# Mutations in a nanobody against an acidic surface of a DUF2004 protein

A valine set within a run of aspartates and glutamates marks the binding site on the target, a DUF2004 domain-containing protein from Clostridium. Around it lies a largely helical, acidic surface with several tyrosines.

Target sequence: MNKSGIIKFLNENELSDIQEIEYKEGLVLRFFYDFDDVELDGAKAYSNEESDYEEESAEWYSEFFLPYLNDTAIDNVTDIVDELNEEFGVETQFISYDIDSSNYSYNEFVAVFFEGDKKIDIDDVMDELGL

Starting nanobody (VHH) sequence: QVQLQESGGGLVQAGGSLRLSCAASGRTDILKGIGWFRQAPGKEREFVATVLLNYDVTVYADFVKGRFTLSRDNAKNMVYLQMNSLKPEDTAVYYCGAGRRTRNLRNSEKYSYWGQGTQVTVSS

Backbone model:
Amino acid sequence: MNKSGIIKFLNENELSDIQEIEYKEGLVLRFFYDFDDVELDGAKAYSNEESDYEEESAEWYSEFFLPYLNDTAIDNVTDIVDELNEEFGVETQFISYDIDSSNYSYNEFVAVFFEGDKKIDIDDVMDELGL
Amino acid sequence: QVQLQESGGGLVQAGGSLRLSCAASGRTDILKGIGWFRQAPGKEREFVATVLLNYDVTVYADFVKGRFTLSRDNAKNMVYLQMNSLKPEDTAVYYCGAGRRTRNLRNSEKYSYWGQGTQVTVSS
């Protein structure tokens, strides 16, 4: 498995603070998706248009704004990972953490990368690492 | 893999209106944003507006100030830029671009596919 190439690919696709987490098998990486002003403006516009709640109310955040940002990050990371899997001949599973209304400028991810015949379940990785 | 075709440019008097169209074809399922940029002679390509396709949310440059409206026809893979209250400084070649990510879509370098452009000329 080309670890340095995988990390370089993630950096080139603007995922940040990439850290390897030691695990018994596969490659486990922690990284962040950082939202830019266009994405944050989009989330605000969506939430204000689709919601009857006041902007920045608890319900506005929890039902519209934060789910929008989380879905945005997952959509982009999914496509990045799919392209990576084709280029490096690996499989990937990942999870995203929930986004907090007091700190929503990024979304945190943990991913496991593994080769062909080795099935690694991200849920098992998270459980074994206490994450 | 993705083809973009602009139309609707032309000559119009100041205060007038034009509607630009962008037809997307090919592997449109990989797109996350479709937007408009413009370029006047001797200037860099300038962001106008983009639609974030995951929720059909539109983001505009500040200079638009409500004069332009970007809309999308979901069934036809068409994006429209309705330009009202046109000024001579709006004179430019207008380009439709498409990107595979939602991040940094104010930056033209993040768009992977471009049309050939359509000329808009606003006379005083």

All structures and outcomes here come from computation, and none from experiment. Residues are numbered sequentially along each chain, without an antibody numbering scheme. Every mutation is in the binder, and each candidate is built from and compared with the best design so far.

## Arg101→Asn

Arg101, in CDR3, forms a salt bridge with target Glu83, hydrogen-bonds to Asn13 and rests against Ile80. Its replacement is predicted to be very harmful. Asparagine only grazes target Asn76, and binder residues 102 and 104 each lose a hydrogen bond, suggesting that the long arginine steadies the loop.

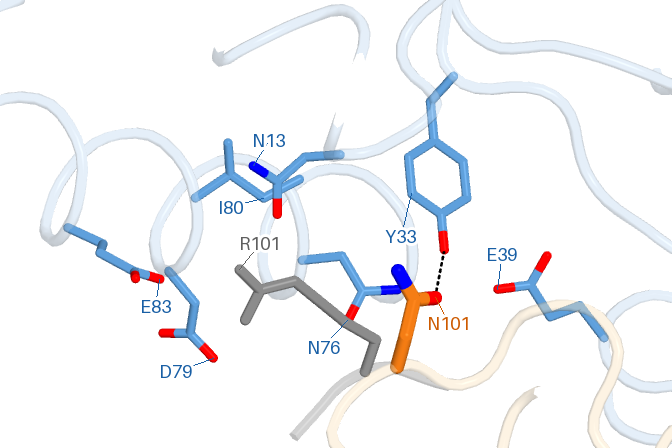
Arg101→Asn, with the old side chain in gray, the new in orange, and target residues including Asn13, Ile80 and Glu83 in blue. In every panel, a dashed line is a polar contact in that particular model; the text counts only contacts that most of the models share.

## Leu52→Ser/Arg106→Lys

Leu52 in CDR2 and Arg106 in CDR3 both lie against target Val38, and the arginine also pairs with Asp37. This candidate comes out far behind in the prediction. Serine makes no lasting contact, while lysine merely brushes Val38 and forms no salt bridge. Uncovering the valine may be costly, although the two mutations cannot be separated.

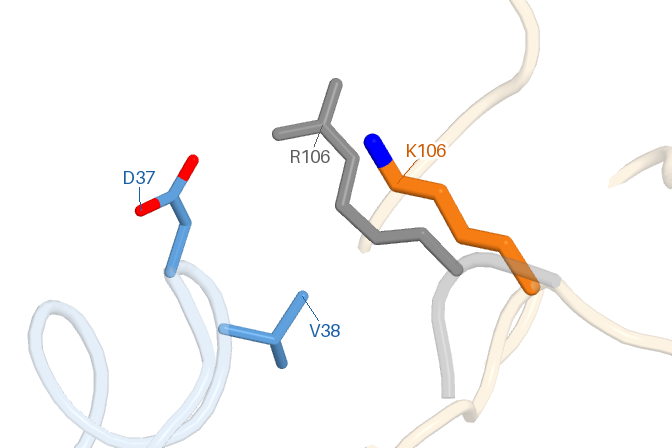
Arg106→Lys beside target Asp37 and Val38.

## Tyr55→Leu/Lys110→Asn

Tyr55 in CDR2 nestles against target Tyr46, Tyr68 and Asp71, hydrogen-bonding to the last, while Lys110 in CDR3 pairs with target Glu14. The combination is predicted to be strongly deleterious. Leucine touches both tyrosines and Gly42 but loses Asp71, and asparagine has no stable partner. Either lost link to a carboxylate could contribute.

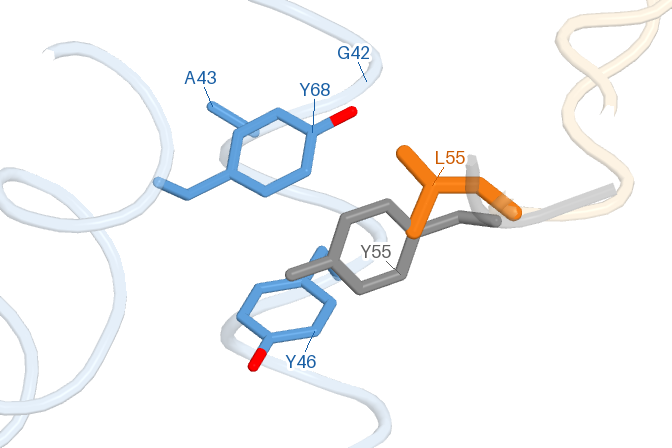
Tyr55→Leu near target Gly42, Tyr46 and Tyr68, with the old binder superimposed on the new pose.

## Thr102→Glu/Lys110→Ser

Thr102 in CDR3 hydrogen-bonds to target Glu39 and Asn76, and Lys110 pairs with target Glu14. The prediction puts this candidate far behind. Serine loses the salt bridge, and glutamate trades the threonine's hydrogen bonds for a negative charge near target Glu39 and Asp75. Repulsion probably compounds the lost contacts.

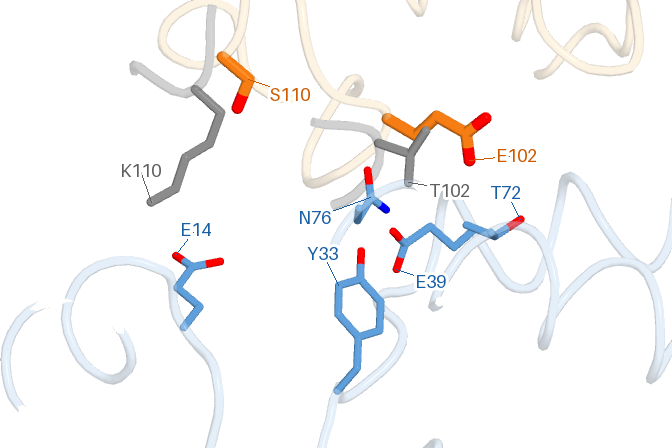
Thr102→Glu/Lys110→Ser with target Glu14, Glu39 and Asn76.

## Lys32→Leu/Thr50→Val

Lys32 in CDR1 lies along target Asp75 and Asn76 and pairs with Asp79, whereas Thr50 in CDR2 only skims target Val38. The change is predicted to be neutral and is not kept. Leucine retains contact with Asp75, and Val50 stays marginal. Binder Arg100 and Arg101 now pair with Asp79, which may compensate for the missing lysine.

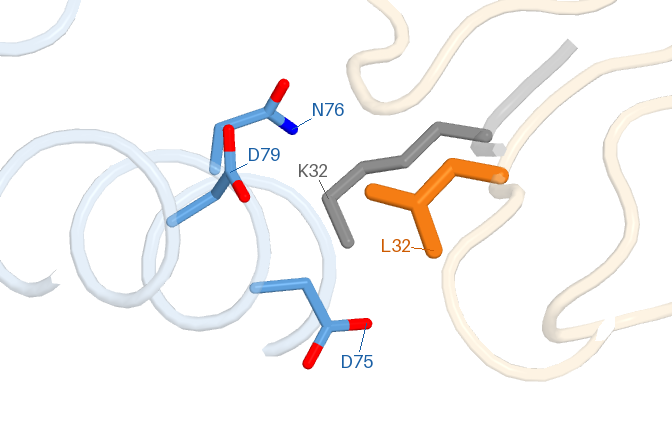
Lys32→Leu facing target Asp75, Asn76 and Asp79.

## Thr50→Asn/Leu52→His

Thr50 sits at the edge of target Val38, and Leu52 presses against it. Replacing both is predicted to be very harmful. The complex cannot be modelled reliably, so no contacts explain the result, though polar side chains plausibly suit the valine poorly.

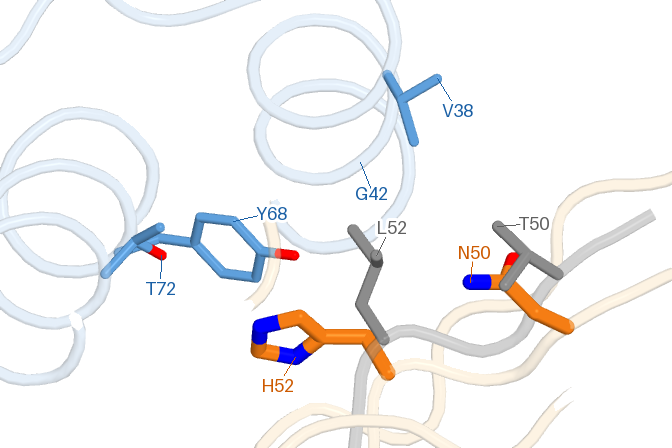
Thr50→Asn/Leu52→His with target Val38, Gly42, Tyr68 and Thr72.

## Asn54→Asp/Asn104→Val

Asn54 in CDR2 hydrogen-bonds to target Thr72. Asn104 in CDR3 bonds to target Glu14 and, through its backbone, to Asp36. This pair falls far behind in the prediction. Val104 gives up those bonds for contact with target Val38, Asp54 approaches the like-charged target Asp75, and binder Lys32 loses its salt bridge. Repulsion and lost hydrogen bonds may both matter.

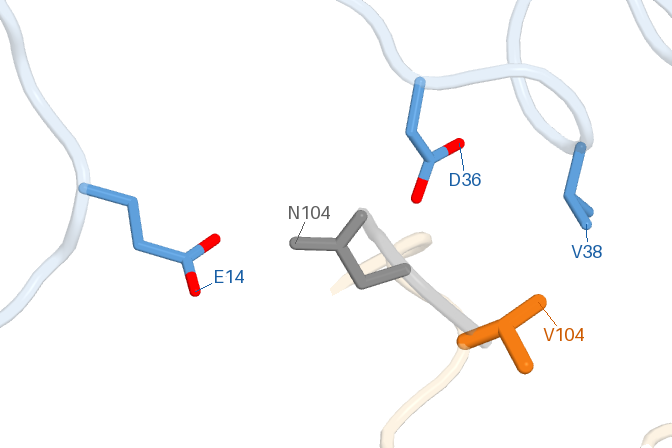
Asn104→Val among target Glu14, Asp36 and Val38.

## Arg100→Gln/Asn104→Asp

Arg100 in CDR3 forms a salt bridge with target Glu83, while Asn104 links target Glu14 and Asp36. These mutations are predicted to be harmless, but they are not carried forward. Glutamine scarcely reaches the target, and aspartate keeps the backbone bond to Asp36 despite their like charges. The Arg100 salt bridge and the side-chain bond from Asn104 therefore seem dispensable.

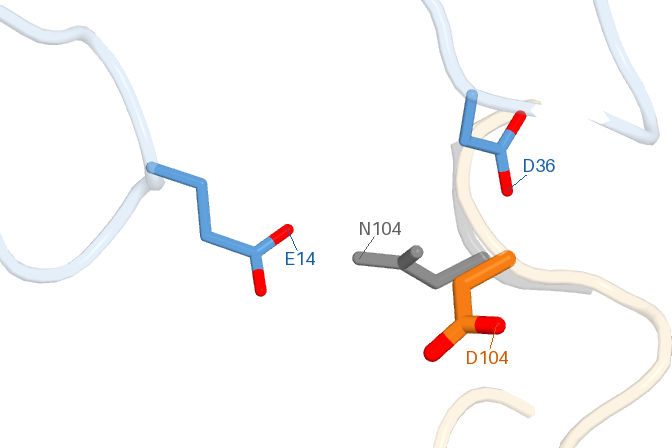
Asn104→Asp next to target Glu14 and Asp36.

## Thr50→Ser/Val59→Ile

Val59 in CDR2 rests on target Val38, which Thr50 just reaches. The candidate comes out behind in the prediction. Isoleucine maintains contact with Val38, whereas serine loses it. These small differences do not clearly explain the decline.

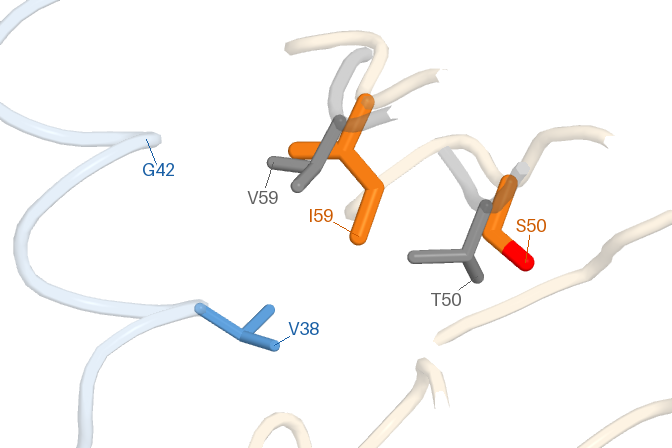
Thr50→Ser/Val59→Ile near target Val38 and Gly42.

## Arg103→Lys

Arg103 in CDR3 hydrogen-bonds to the backbone of target Glu14 and Asp34, forms a salt bridge with Glu14 and lies against Asp34, Asp36 and Glu39. Its own backbone bonds to Glu39. Lysine is predicted to be beneficial, and this candidate becomes the best design so far. The hydrogen bonds persist without the salt bridge, and the side chain now settles against target Glu14, Tyr33 and Asp36. A compact amine may fit this niche better than a broad guanidinium group.

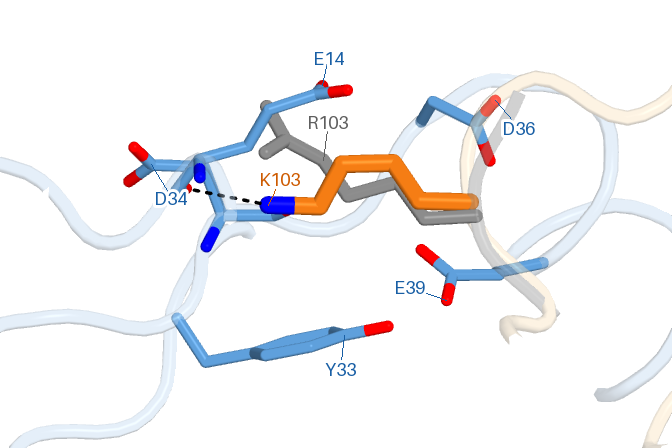
Arg103→Lys among target Glu14, Tyr33, Asp34, Asp36 and Glu39.

## Asn54→Lys/Tyr111→Ile

In the design carrying Lys103, Asn54 only brushes target Tyr68, Thr72 and Asp75, and Tyr111 in CDR3 has no persistent target contact. The pair comes out ahead in the prediction, and both mutations are kept. Lys54 forms salt bridges with target Asp71 and Asp75, while Ile111 remains disengaged. Charge complementarity at position 54 is the likelier explanation, although no candidate isolates it.

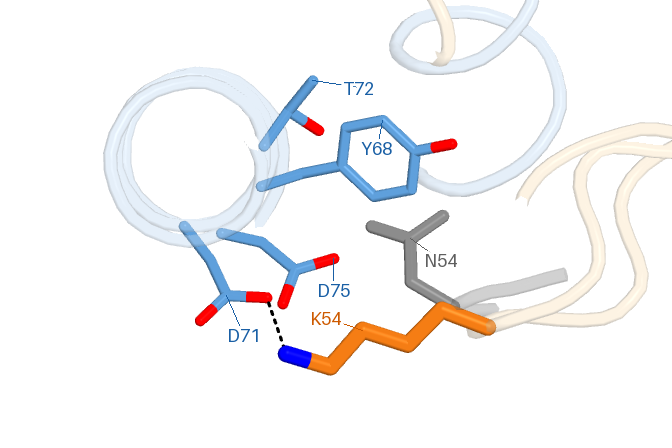
Asn54→Lys with target Tyr68, Asp71, Thr72 and Asp75.

## Arg101→Asn alongside Lys54, Lys103 and Ile111

Arg101 still engages target Asn13, Ile80 and Glu83. In this setting, asparagine is predicted to be deleterious. It again makes only glancing contact with target Asn76, and binder Thr102 again loses its backbone bond to that residue. The repetition supports an anchoring role for the arginine.

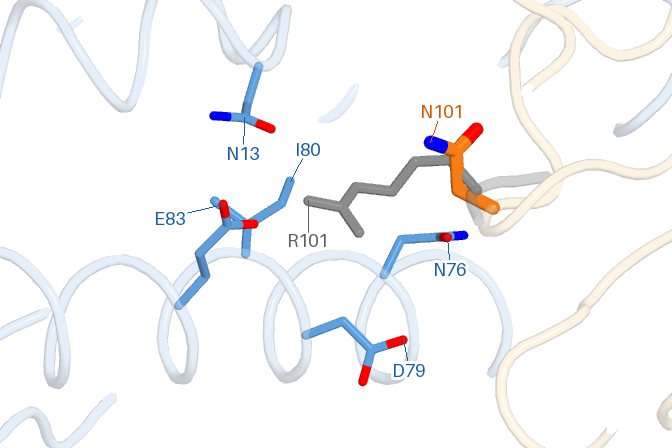
Arg101→Asn facing target Asn13, Asn76, Ile80 and Glu83.

## Val59→Ile

Val59 now contacts both target Val38 and Asp41. Isoleucine comes out level in the prediction and is not adopted. It touches only Asp41, so the extra carbon appears to add nothing. This hints that Thr50→Ser was behind the earlier decline, although the surrounding sequence differs.

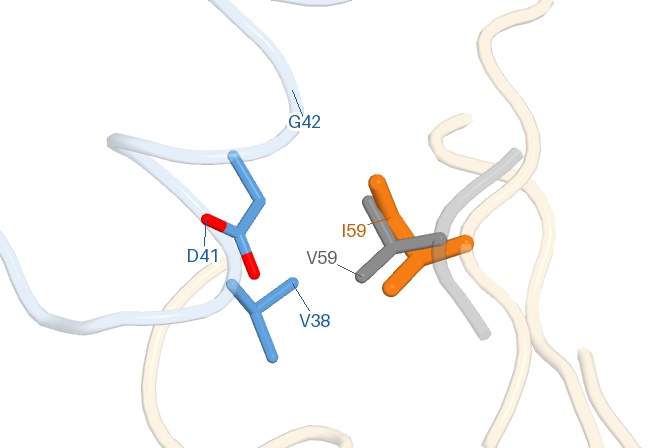
Val59→Ile beside target Val38, Asp41 and Gly42.

## Lys103→Leu/Asn104→Gly

Lys103 bonds to the target backbone at Glu14 and Asp34, and Asn104 to target Glu14 and Asp36. Exchanging both is predicted to be neutral, leaving the best design so far unchanged. Leucine lies against target Glu14, Asp36 and Glu39, and the binder's backbone bonds to Glu39 and Asp36 survive. Shape and backbone bonding may matter more here than charge.

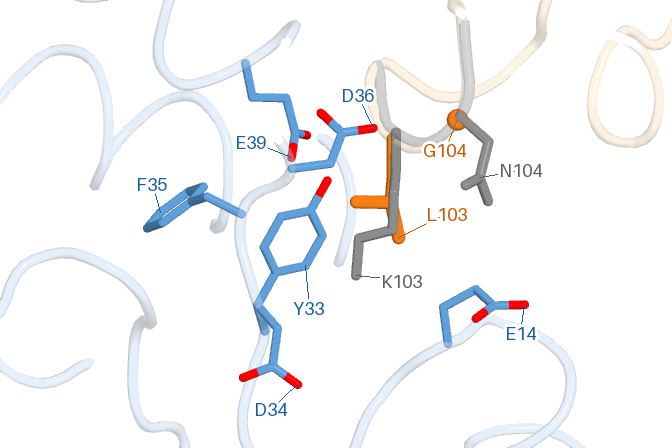
Lys103→Leu/Asn104→Gly with target Glu14, Asp34, Asp36 and Glu39.

## Leu52→Arg/Tyr55→Pro

Leu52 covers target Val38, while Tyr55 engages target Tyr46, Tyr68 and Asp71. Together the mutations are predicted to be severely harmful. Arginine reaches target Val38 and Gly42 and hydrogen-bonds to Tyr68, but proline touches only Ala45 and Tyr46, and binder Lys32 loses contacts with target Asp75, Asn76 and Asp79. Loss of the aromatic ring and a shifted pose are plausible causes.

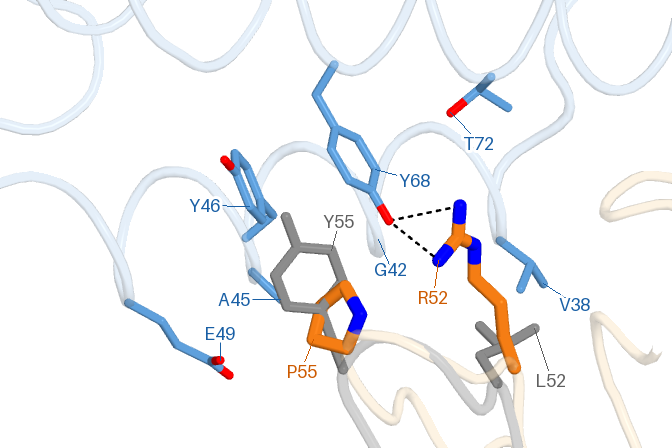
Leu52→Arg/Tyr55→Pro near target Val38, Ala45, Tyr46 and Tyr68, with the old binder overlaid on the new pose.

## Arg106→Tyr

Arg106 pairs with target Asp37 and leans on Val38. Tyrosine is predicted to be harmless but brings no gain and is not retained. It lies against target Asp36 and Val38, suggesting that broad contact with the valine can make up for the salt bridge.

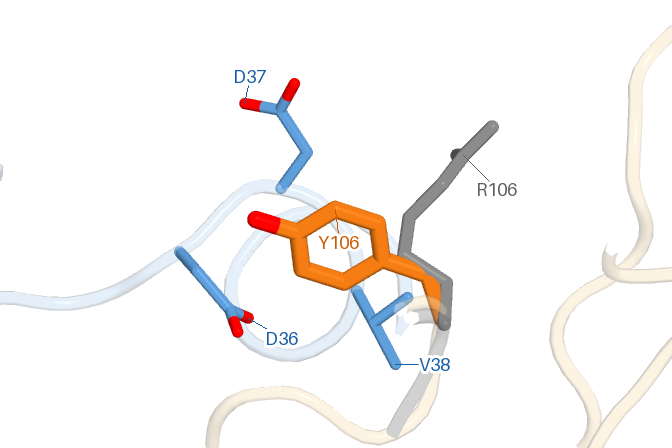
Arg106→Tyr beside target Asp36, Asp37 and Val38.

## Asn54→Lys/Arg103→Lys/Tyr111→Ile

The best design overall carries these three mutations. It comes out far ahead of the starting nanobody in the prediction, and its interface is modelled with confidence.

Final sequence: QVQLQESGGGLVQAGGSLRLSCAASGRTDILKGIGWFRQAPGKEREFVATVLLKYDVTVYADFVKGRFTLSRDNAKNMVYLQMNSLKPEDTAVYYCGAGRRTKNLRNSEKISYWGQGTQVTVSS

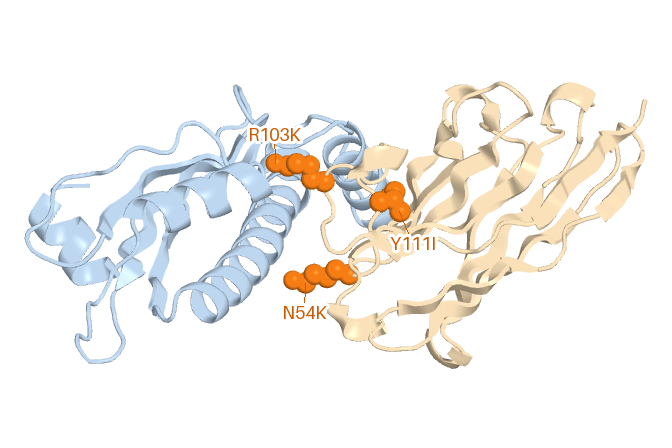
The final complex, with the target in pale blue, the binder in pale orange and the mutated side chains as orange spheres.

## What this target wants from a binder

The predictions favor positive charge at particular binder positions: Arg101 reaching target Glu83, and probably Lys54 between target Asp71 and Asp75. Position 103 favors lysine over arginine, although leucine is tolerated together with Gly104. Charge appears less important at positions 32, 100 and 106.

On the evidence of paired mutations, the predictions also favor a hydrophobic Leu52 against target Val38, an aromatic, hydrogen-bonding Tyr55 against target Tyr46, Tyr68 and Asp71, and a small, polar Thr102 between target Glu39 and Asn76. Lys110 and the CDR3 backbone bonds appear worth preserving as well. The changes to avoid are shortening Arg101 to asparagine and, less certainly, placing polar residues at position 52, removing the ring at 55, or adding acidic side chains at 54 or 102, where they face the target's own carboxylates.